# Side-chain swaps in a minibinder against a Legionellaceae glycosyltransferase

The target was a PEP-CTERM/exosortase A-associated glycosyltransferase of the Daro_2409 family, from Legionellaceae.

Target sequence, possibly a single domain: MNANKTLIVFAEDWGRFPSSTQSLISALLKKNWHVTWINSIGLRKPSLSISYFKRVLEKLAQFVLGKKSKYRISLPENLTVIHPLIIPFIGNPIIDTLNCFILKKQLKTTLKKMKQPIIWLTLPSAYPFIRIFNNCPLVYYCCDDYSALVKPPLPKLDYFENQLIEKAALIYVTSAVLAKKMPKNKTHFLDQAIDIDLFTKPYARPDDLPTGKPIAGFYGSLCSWVDINLIYQCATRLKNWNFVFIGPKNIDLEKLETLSNFFYLGPKAYVDIPAYSQHWDVGLIPFVNNQVTAACNPLKIKEYLSAGKPVVTTNIPALHMYKKNIYIAKDTDDFINGIVASLGDNKEEIRKNLVKDQSWDSRALALEKQLLDLSSFH

Starting binder: MYNAEFYTKKDKELLYWIFENMDKLNPDATRKVIRNFLLENFENEEEAKRVLGEEVFEYLKRKFMRD

Predicted structure:
Amino acid sequence: MNANKTLIVFAEDWGRFPSSTQSLISALLKKNWHVTWINSIGLRKPSLSISYFKRVLEKLAQFVLGKKSKYRISLPENLTVIHPLIIPFIGNPIIDTLNCFILKKQLKTTLKKMKQPIIWLTLPSAYPFIRIFNNCPLVYYCCDDYSALVKPPLPKLDYFENQLIEKAALIYVTSAVLAKKMPKNKTHFLDQAIDIDLFTKPYARPDDLPTGKPIAGFYGSLCSWVDINLIYQCATRLKNWNFVFIGPKNIDLEKLETLSNFFYLGPKAYVDIPAYSQHWDVGLIPFVNNQVTAACNPLKIKEYLSAGKPVVTTNIPALHMYKKNIYIAKDTDDFINGIVASLGDNKEEIRKNLVKDQSWDSRALALEKQLLDLSSFH
Amino acid sequence: MYNAEFYTKKDKELLYWIFENMDKLNPDATRKVIRNFLLENFENEEEAKRVLGEEVFEYLKRKFMRD
């Protein structure tokens, strides 16, 4: 094991959904990094449901009795995934002390093998656990505005994030809005990337795409930052267009589903998405403007551009880097005009070329240089 | 990092509620978890009292360390 290539990562659950953290760490694993990945600590105030509390305590009791649940996941030899046994109410100083004790026992093998690992946090809720790792360098990878995103938050979540920002040796941000919240002397922009192999191959047209009209498409979680009223106005005013929406449904679409030219195709596997985006005429990013979306760097922009299709978006600050090659709408009328104006242009290859080199492997190569410099100081 | 000086009255009330519910749900496992925590995490009672506070330490000792 190379002592300079060791990471302990606090992030979301490994393998549950695609994420930039998983993509970066996967690329580092190919570079012979050894990683212990700690699944989600959570960001939200715990439920007071007695059934949830019982489940947590039952898992903890099983761990104490020495019969730990051991599930074998097909993982690379240099990756270990830990499901942390957390008593709820992170932020209570005594509970945090007990949770550190429990997690330290779960990490016993990792701590024997890794002398001075880099501690990588993507969730500020993990801050109470950094005291397990004496004199290890900290890295904060911030992809969201947590003060705006999480309602209701864990107690002291903002305090934990502020302490993490203060103590981190390196901070990575995905947007300029996030960078403004960070000390300049240790903060670096780390752009999103694209799965080149997945998104650059040609795919056959899916059978469930509608025919007979041009298609304005969207892929992603249908949640509170998707502007349903904007989409409704587009679909009612552009009756000669089909509007196709793909992804998990977390908001009410009833109003849209009454329209004959609106098609909700449900969630699709990530590997199937390029077949849809390659065969629609315009990609949409129809987000509301708020504090959450202002800090967002939507991965889908690069995925849409790789299909070579025009993109019409609301005003998301991180997308201004593409302003010469996408349509950034200032209001609803402008969004509708952008859709119509996009049809039939000759810029497909220009769009594909914008993102052809933006791989996770190239991001990880740059990241590795900085992490190795950090390790060499120890 | 954390020691008794960071504890509010509400912190203690929440902690007692948590331990009482753990004890109700599985008394044998709760006893073992708390015993291992006190014995393995602290070198002596003085350190445990400093970190946990005397009131909390004595509660845990009385409730979970006696046979």

All structures and binding changes described here were predicted by computation, and none was observed experimentally.

## The binder's N-terminal loop and first two helices

Round 1 combined Y7T, in the binder's N-terminal loop, with I34E, in helix 2, and ranked worse than the start. Neither design could be placed reliably on the target, so contacts could not explain the result. The start remained the parent, the best design so far and the basis for further swaps.

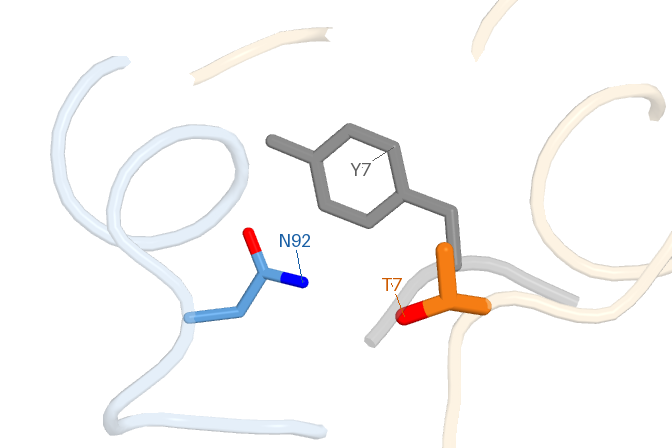
Y7T near target N92, with the old binder laid onto the new pose, the old side chain gray, the new one orange and the target residue blue. Dashes in these pictures mark polar contacts in a single prediction; the text follows the consensus of the predictions, so the two can differ.

In round 2, the helix 1 swaps L14F and L25E were predicted to be tolerated, with no clear change in rank. One leucine became aromatic and the other acidic, but the binding mode stayed uncertain, and neither swap was kept.

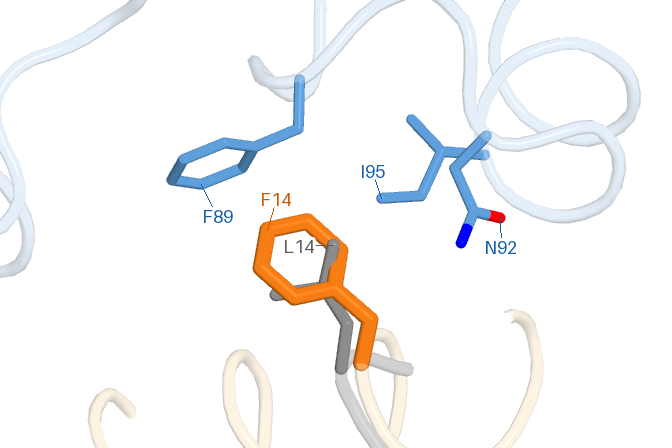
L14F with target F89, N92 and I95.

Round 3 paired Y2K in the N-terminal loop with A29D in helix 2, for a predicted loss. Both introduced a charge, though there was no dependable model of the complex to show what those charges faced. The parent stood.

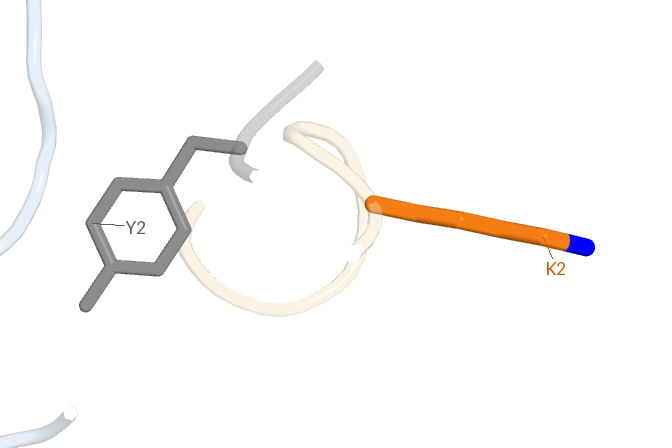
Y2K, with the old binder laid onto the new pose and no target residue near enough to draw.

Round 4 made the helix 2 swap V33L, which ranked far better. With valine, the binder had no well-defined position. With leucine it did, and L33 nestled among target L60, V64, F101 and I102. Leucine reaches farther than valine and suits a helix better, so it probably filled this hydrophobic pocket while steadying helix 2. The variant became the parent.

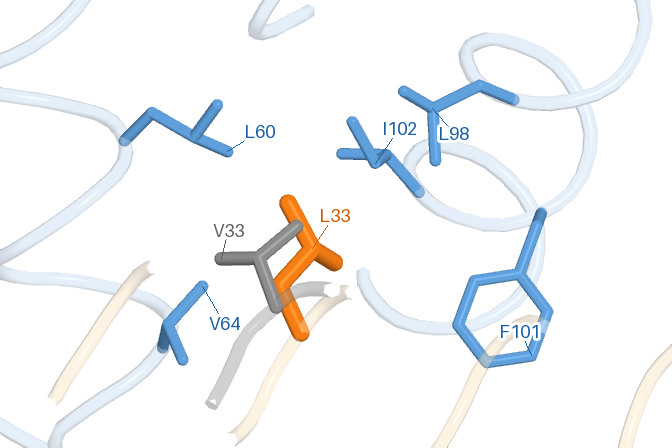
V33L among target L60, V64, L98, F101 and I102.

## The target's hydrophobic helices and the loop around N92

Round 5 introduced D11Y in helix 1 and F37I in helix 2, and the result was a large predicted loss. In the parent, D11 had grazed target N92, while F37 lay across target T97, L98 and F101. The variant could no longer be positioned with confidence and was discarded. Isoleucine may have covered less surface than the flat ring, although the bulky Y11 could also have been responsible.

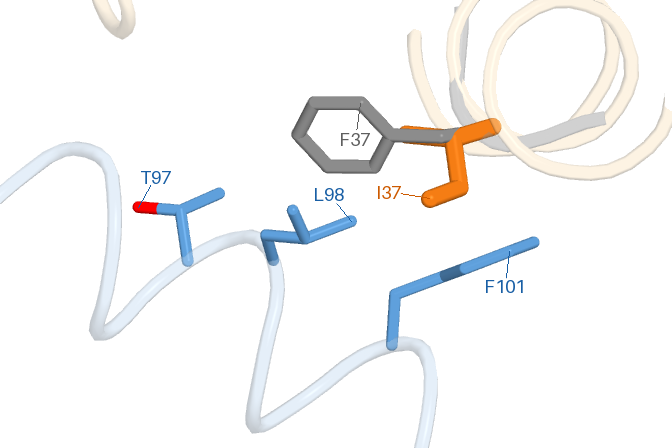
F37I with target T97, L98 and F101, the variant overlaid on the parent's pose.

Y7L and W17Y, in round 6, were predicted to be severely damaging. Binder L7 still met target P93 and I94, as the tyrosine had. On helix 1, however, W17 had rested against target F53, and Y17 found no consistent partner. Lost aromatic packing was a plausible cause, but the swaps were not tested separately. Both were dropped.

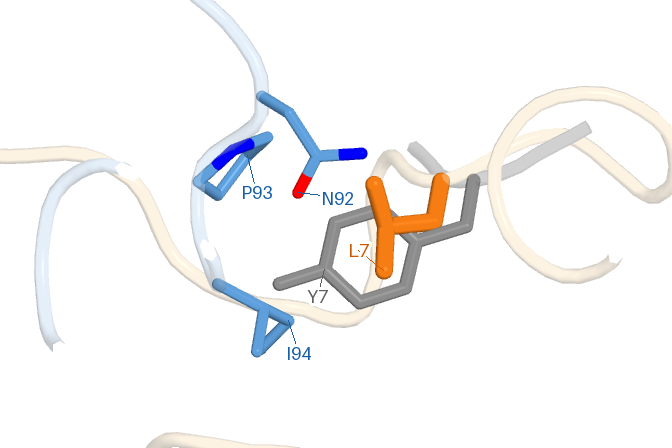
Y7L beside target N92, P93 and I94.

Round 7, with M22W and A29Y, ranked far worse. M22 on binder helix 1 had touched target L57 and I87, and A29 had sat against target A61, V64 and L65. With large rings at both sites, no reliable complex emerged, suggesting that one or both had crowded a close fit. The parent was retained.

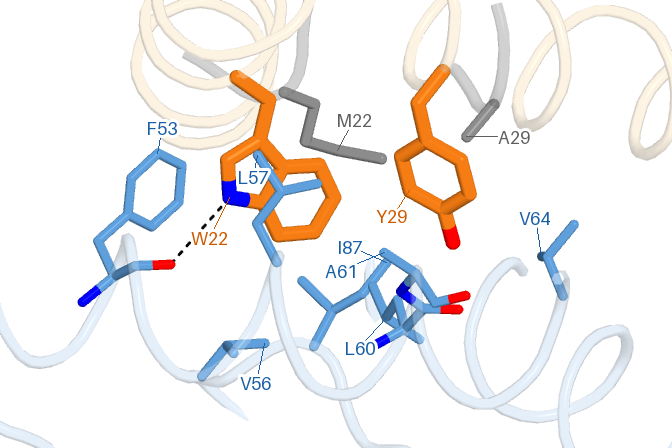
M22W and A29Y with target F53, V56, L57, L60, A61, V64 and I87.

In round 8, L14E and N21S on helix 1 were predicted to be advantageous. Binder E14 preserved the leucine's contact with target F89 and added a hydrogen bond to target N92, while S21, like the asparagine, lay against target F53. Glutamate may have suited this loop because its methylene groups can pack against a ring while its carboxylate accepts a hydrogen bond. Other contacts shifted too: binder W17 reached target F89, for example, and binder L15 left target I95. Neither swap could be credited alone, and both entered the parent.

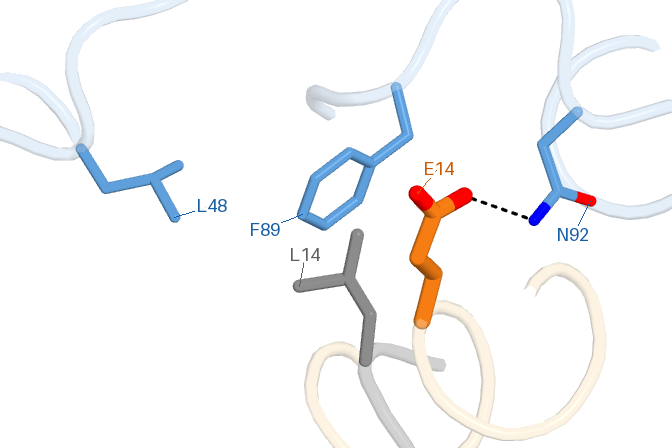
L14E with target L48, F89 and N92.

## The surfaces around target L65 and T97

Round 9 placed A29I and F37V on helix 2 and ranked worse. Binder I29 held on to target A61 and L65 but lost V64. Binder V37 met only target I102, giving up the ring's contacts with T97, L98 and F101. Binder I18 also left target F53 and I87, and a new hydrogen bond from binder Y7 to target T97 evidently did not compensate. The two β-branched side chains may have changed how the binder sat. Neither was kept.

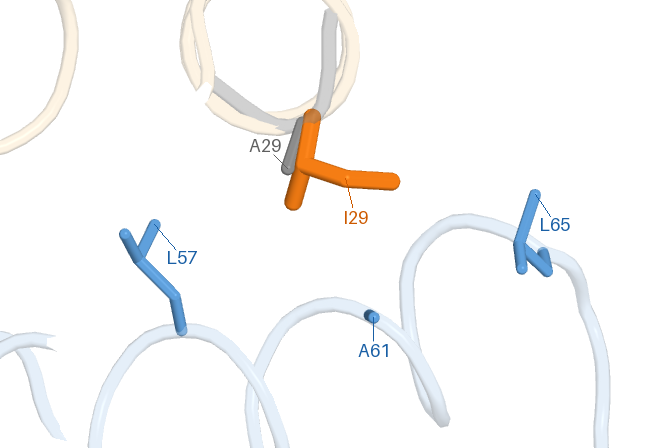
A29I with target L57, A61 and L65, the old binder superposed on the new pose.

Round 10 changed only the loop after helix 2, with F42S, and produced a large predicted loss. F42 had merely brushed target T97, and serine made no lasting contact, a difference that hardly explained the outcome. Farther off, binder E14 lost its packing with target F89, and binder I18 with target F53. The ring may therefore have supported the binder's own fold. F42 stayed.

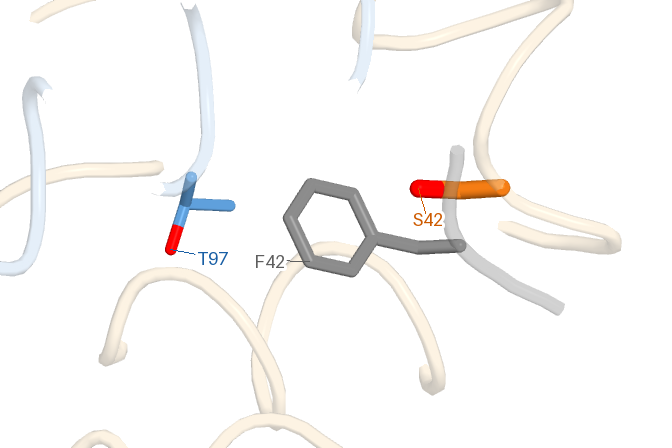
F42S next to target T97.

In round 11, D28T in helix 2 and L52P in helix 3 ranked far worse. The original residues had only glancing contacts, with target L65 and I94 respectively, yet the variant's placement became uncertain. Proline lacks the backbone amide hydrogen that a helix uses, so disruption of helix 3 was a likely cause, though D28T could not be excluded. The parent was unchanged.

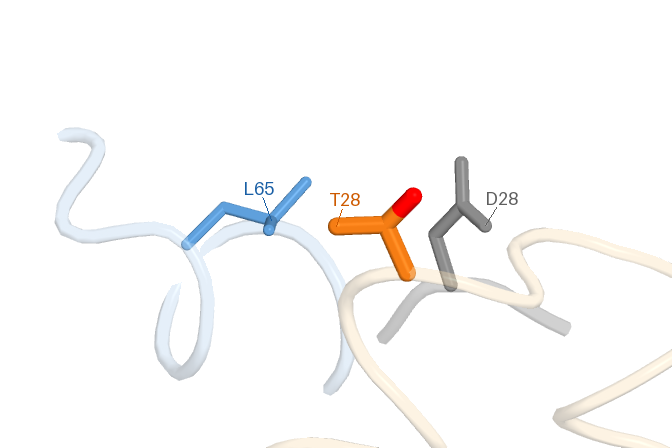
D28T next to target L65.

## The target helix from I94 to K105

Round 12 joined L15A in helix 1 to N41E in helix 2, for a predicted gain. Alanine still touched target I94, as leucine had. Binder E41 kept the asparagine's contact with target F101 and formed a salt bridge with target K104. Binder F19 also moved from target L98 to I94, while binder M22 picked up L98. The charge pair, repacking around the smaller A15, or both may have helped. The two swaps were carried forward.

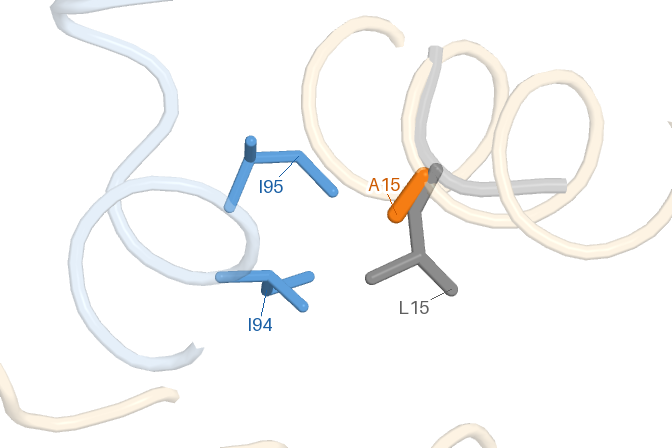
L15A with target I94 and I95.

L33Y, in round 13, was predicted to be damaging. Tyrosine retained contacts with target V64, L98, F101 and I102 and made a hydrogen bond to the L98 backbone, but lost L60. Binder M22 and A29 also parted from target L98 and V64, respectively. The pocket seemed to prefer an intermediate size, with valine too short and tyrosine too bulky or polar. L33 remained.

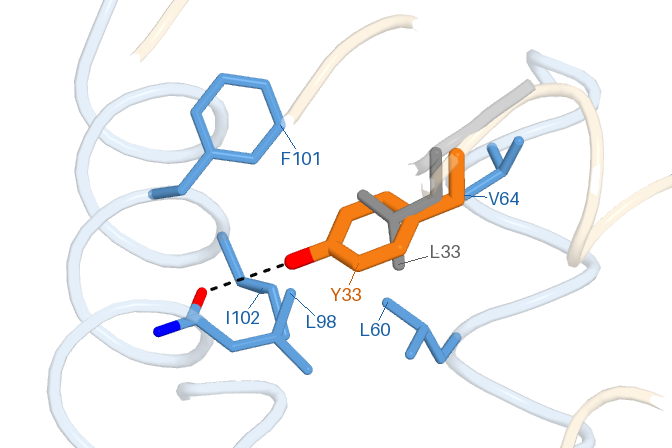
L33Y among target L60, V64, L98, F101 and I102.

Round 14 tested K12I in helix 1 with I34V, and ranked about level with the parent. Either residue at binder position 12 only skimmed target I94. V34 lost the isoleucine's contact with target L98, but binder F19 shifted from target I94 to L98, perhaps compensating. Neither swap was adopted.

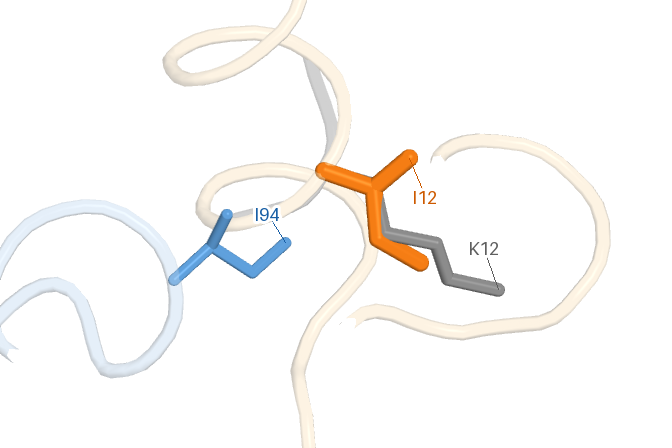
K12I near target I94.

In round 15, the helix 1 swaps A15S and F19N brought a large predicted loss. Both original side chains had lain against target I94, and the variant had no trustworthy binding mode. Polar groups were probably a poor match for a side chain that offers no hydrogen bonds, although the share of each swap was unknown. Both were rejected.

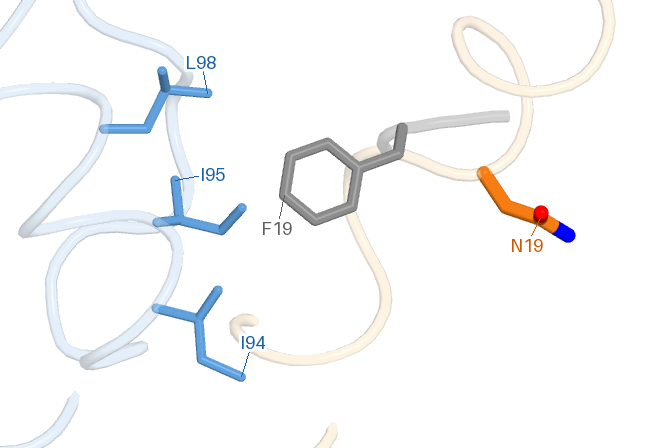
F19N with target I94, I95 and L98, the variant overlaid on the parent's pose.

## The interface as a whole

The best design came from round 12. It carried L14E, L15A, N21S, V33L and N41E, ranked far better than the start, and had a confidently predicted interface.

Final binder: MYNAEFYTKKDKEEAYWIFESMDKLNPDATRKLIRNFLLEEFENEEEAKRVLGEEVFEYLKRKFMRD

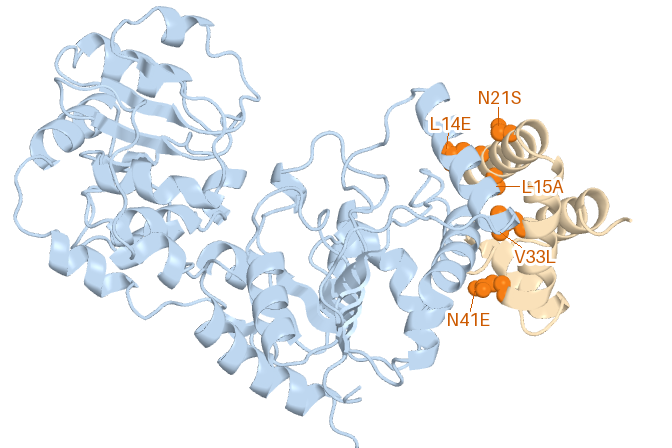
The final complex, with the target pale blue, the binder pale orange and side chains that differ from the start as orange spheres.

The predictions favor a closely fitted hydrophobic face on binder helices 1 and 2. The clearest preference is for leucine at binder position 33, in the pocket formed by target L60, V64, L98, F101 and I102. Phenylalanine is also favored at binder position 42, despite its limited contact.

Paired swaps support the rest less directly. On helix 2, they favor a small A29 against target A61, V64 and L65, and an aromatic F37 over target T97, L98 and F101. On helix 1, they favor a large W17 ring at target F53, a flexible M22 at target L57 and I87, and nonpolar A15 and F19 at target I94. At the edges, binder glutamates 14 and 41 can partner target N92 and K104.

The predictions argue against valine or tyrosine at binder position 33 and serine at 42. More tentatively, they disfavor added bulk at 22 and 29, smaller side chains at 17 and 37, polar residues at 15 and 19, and proline within helix 3.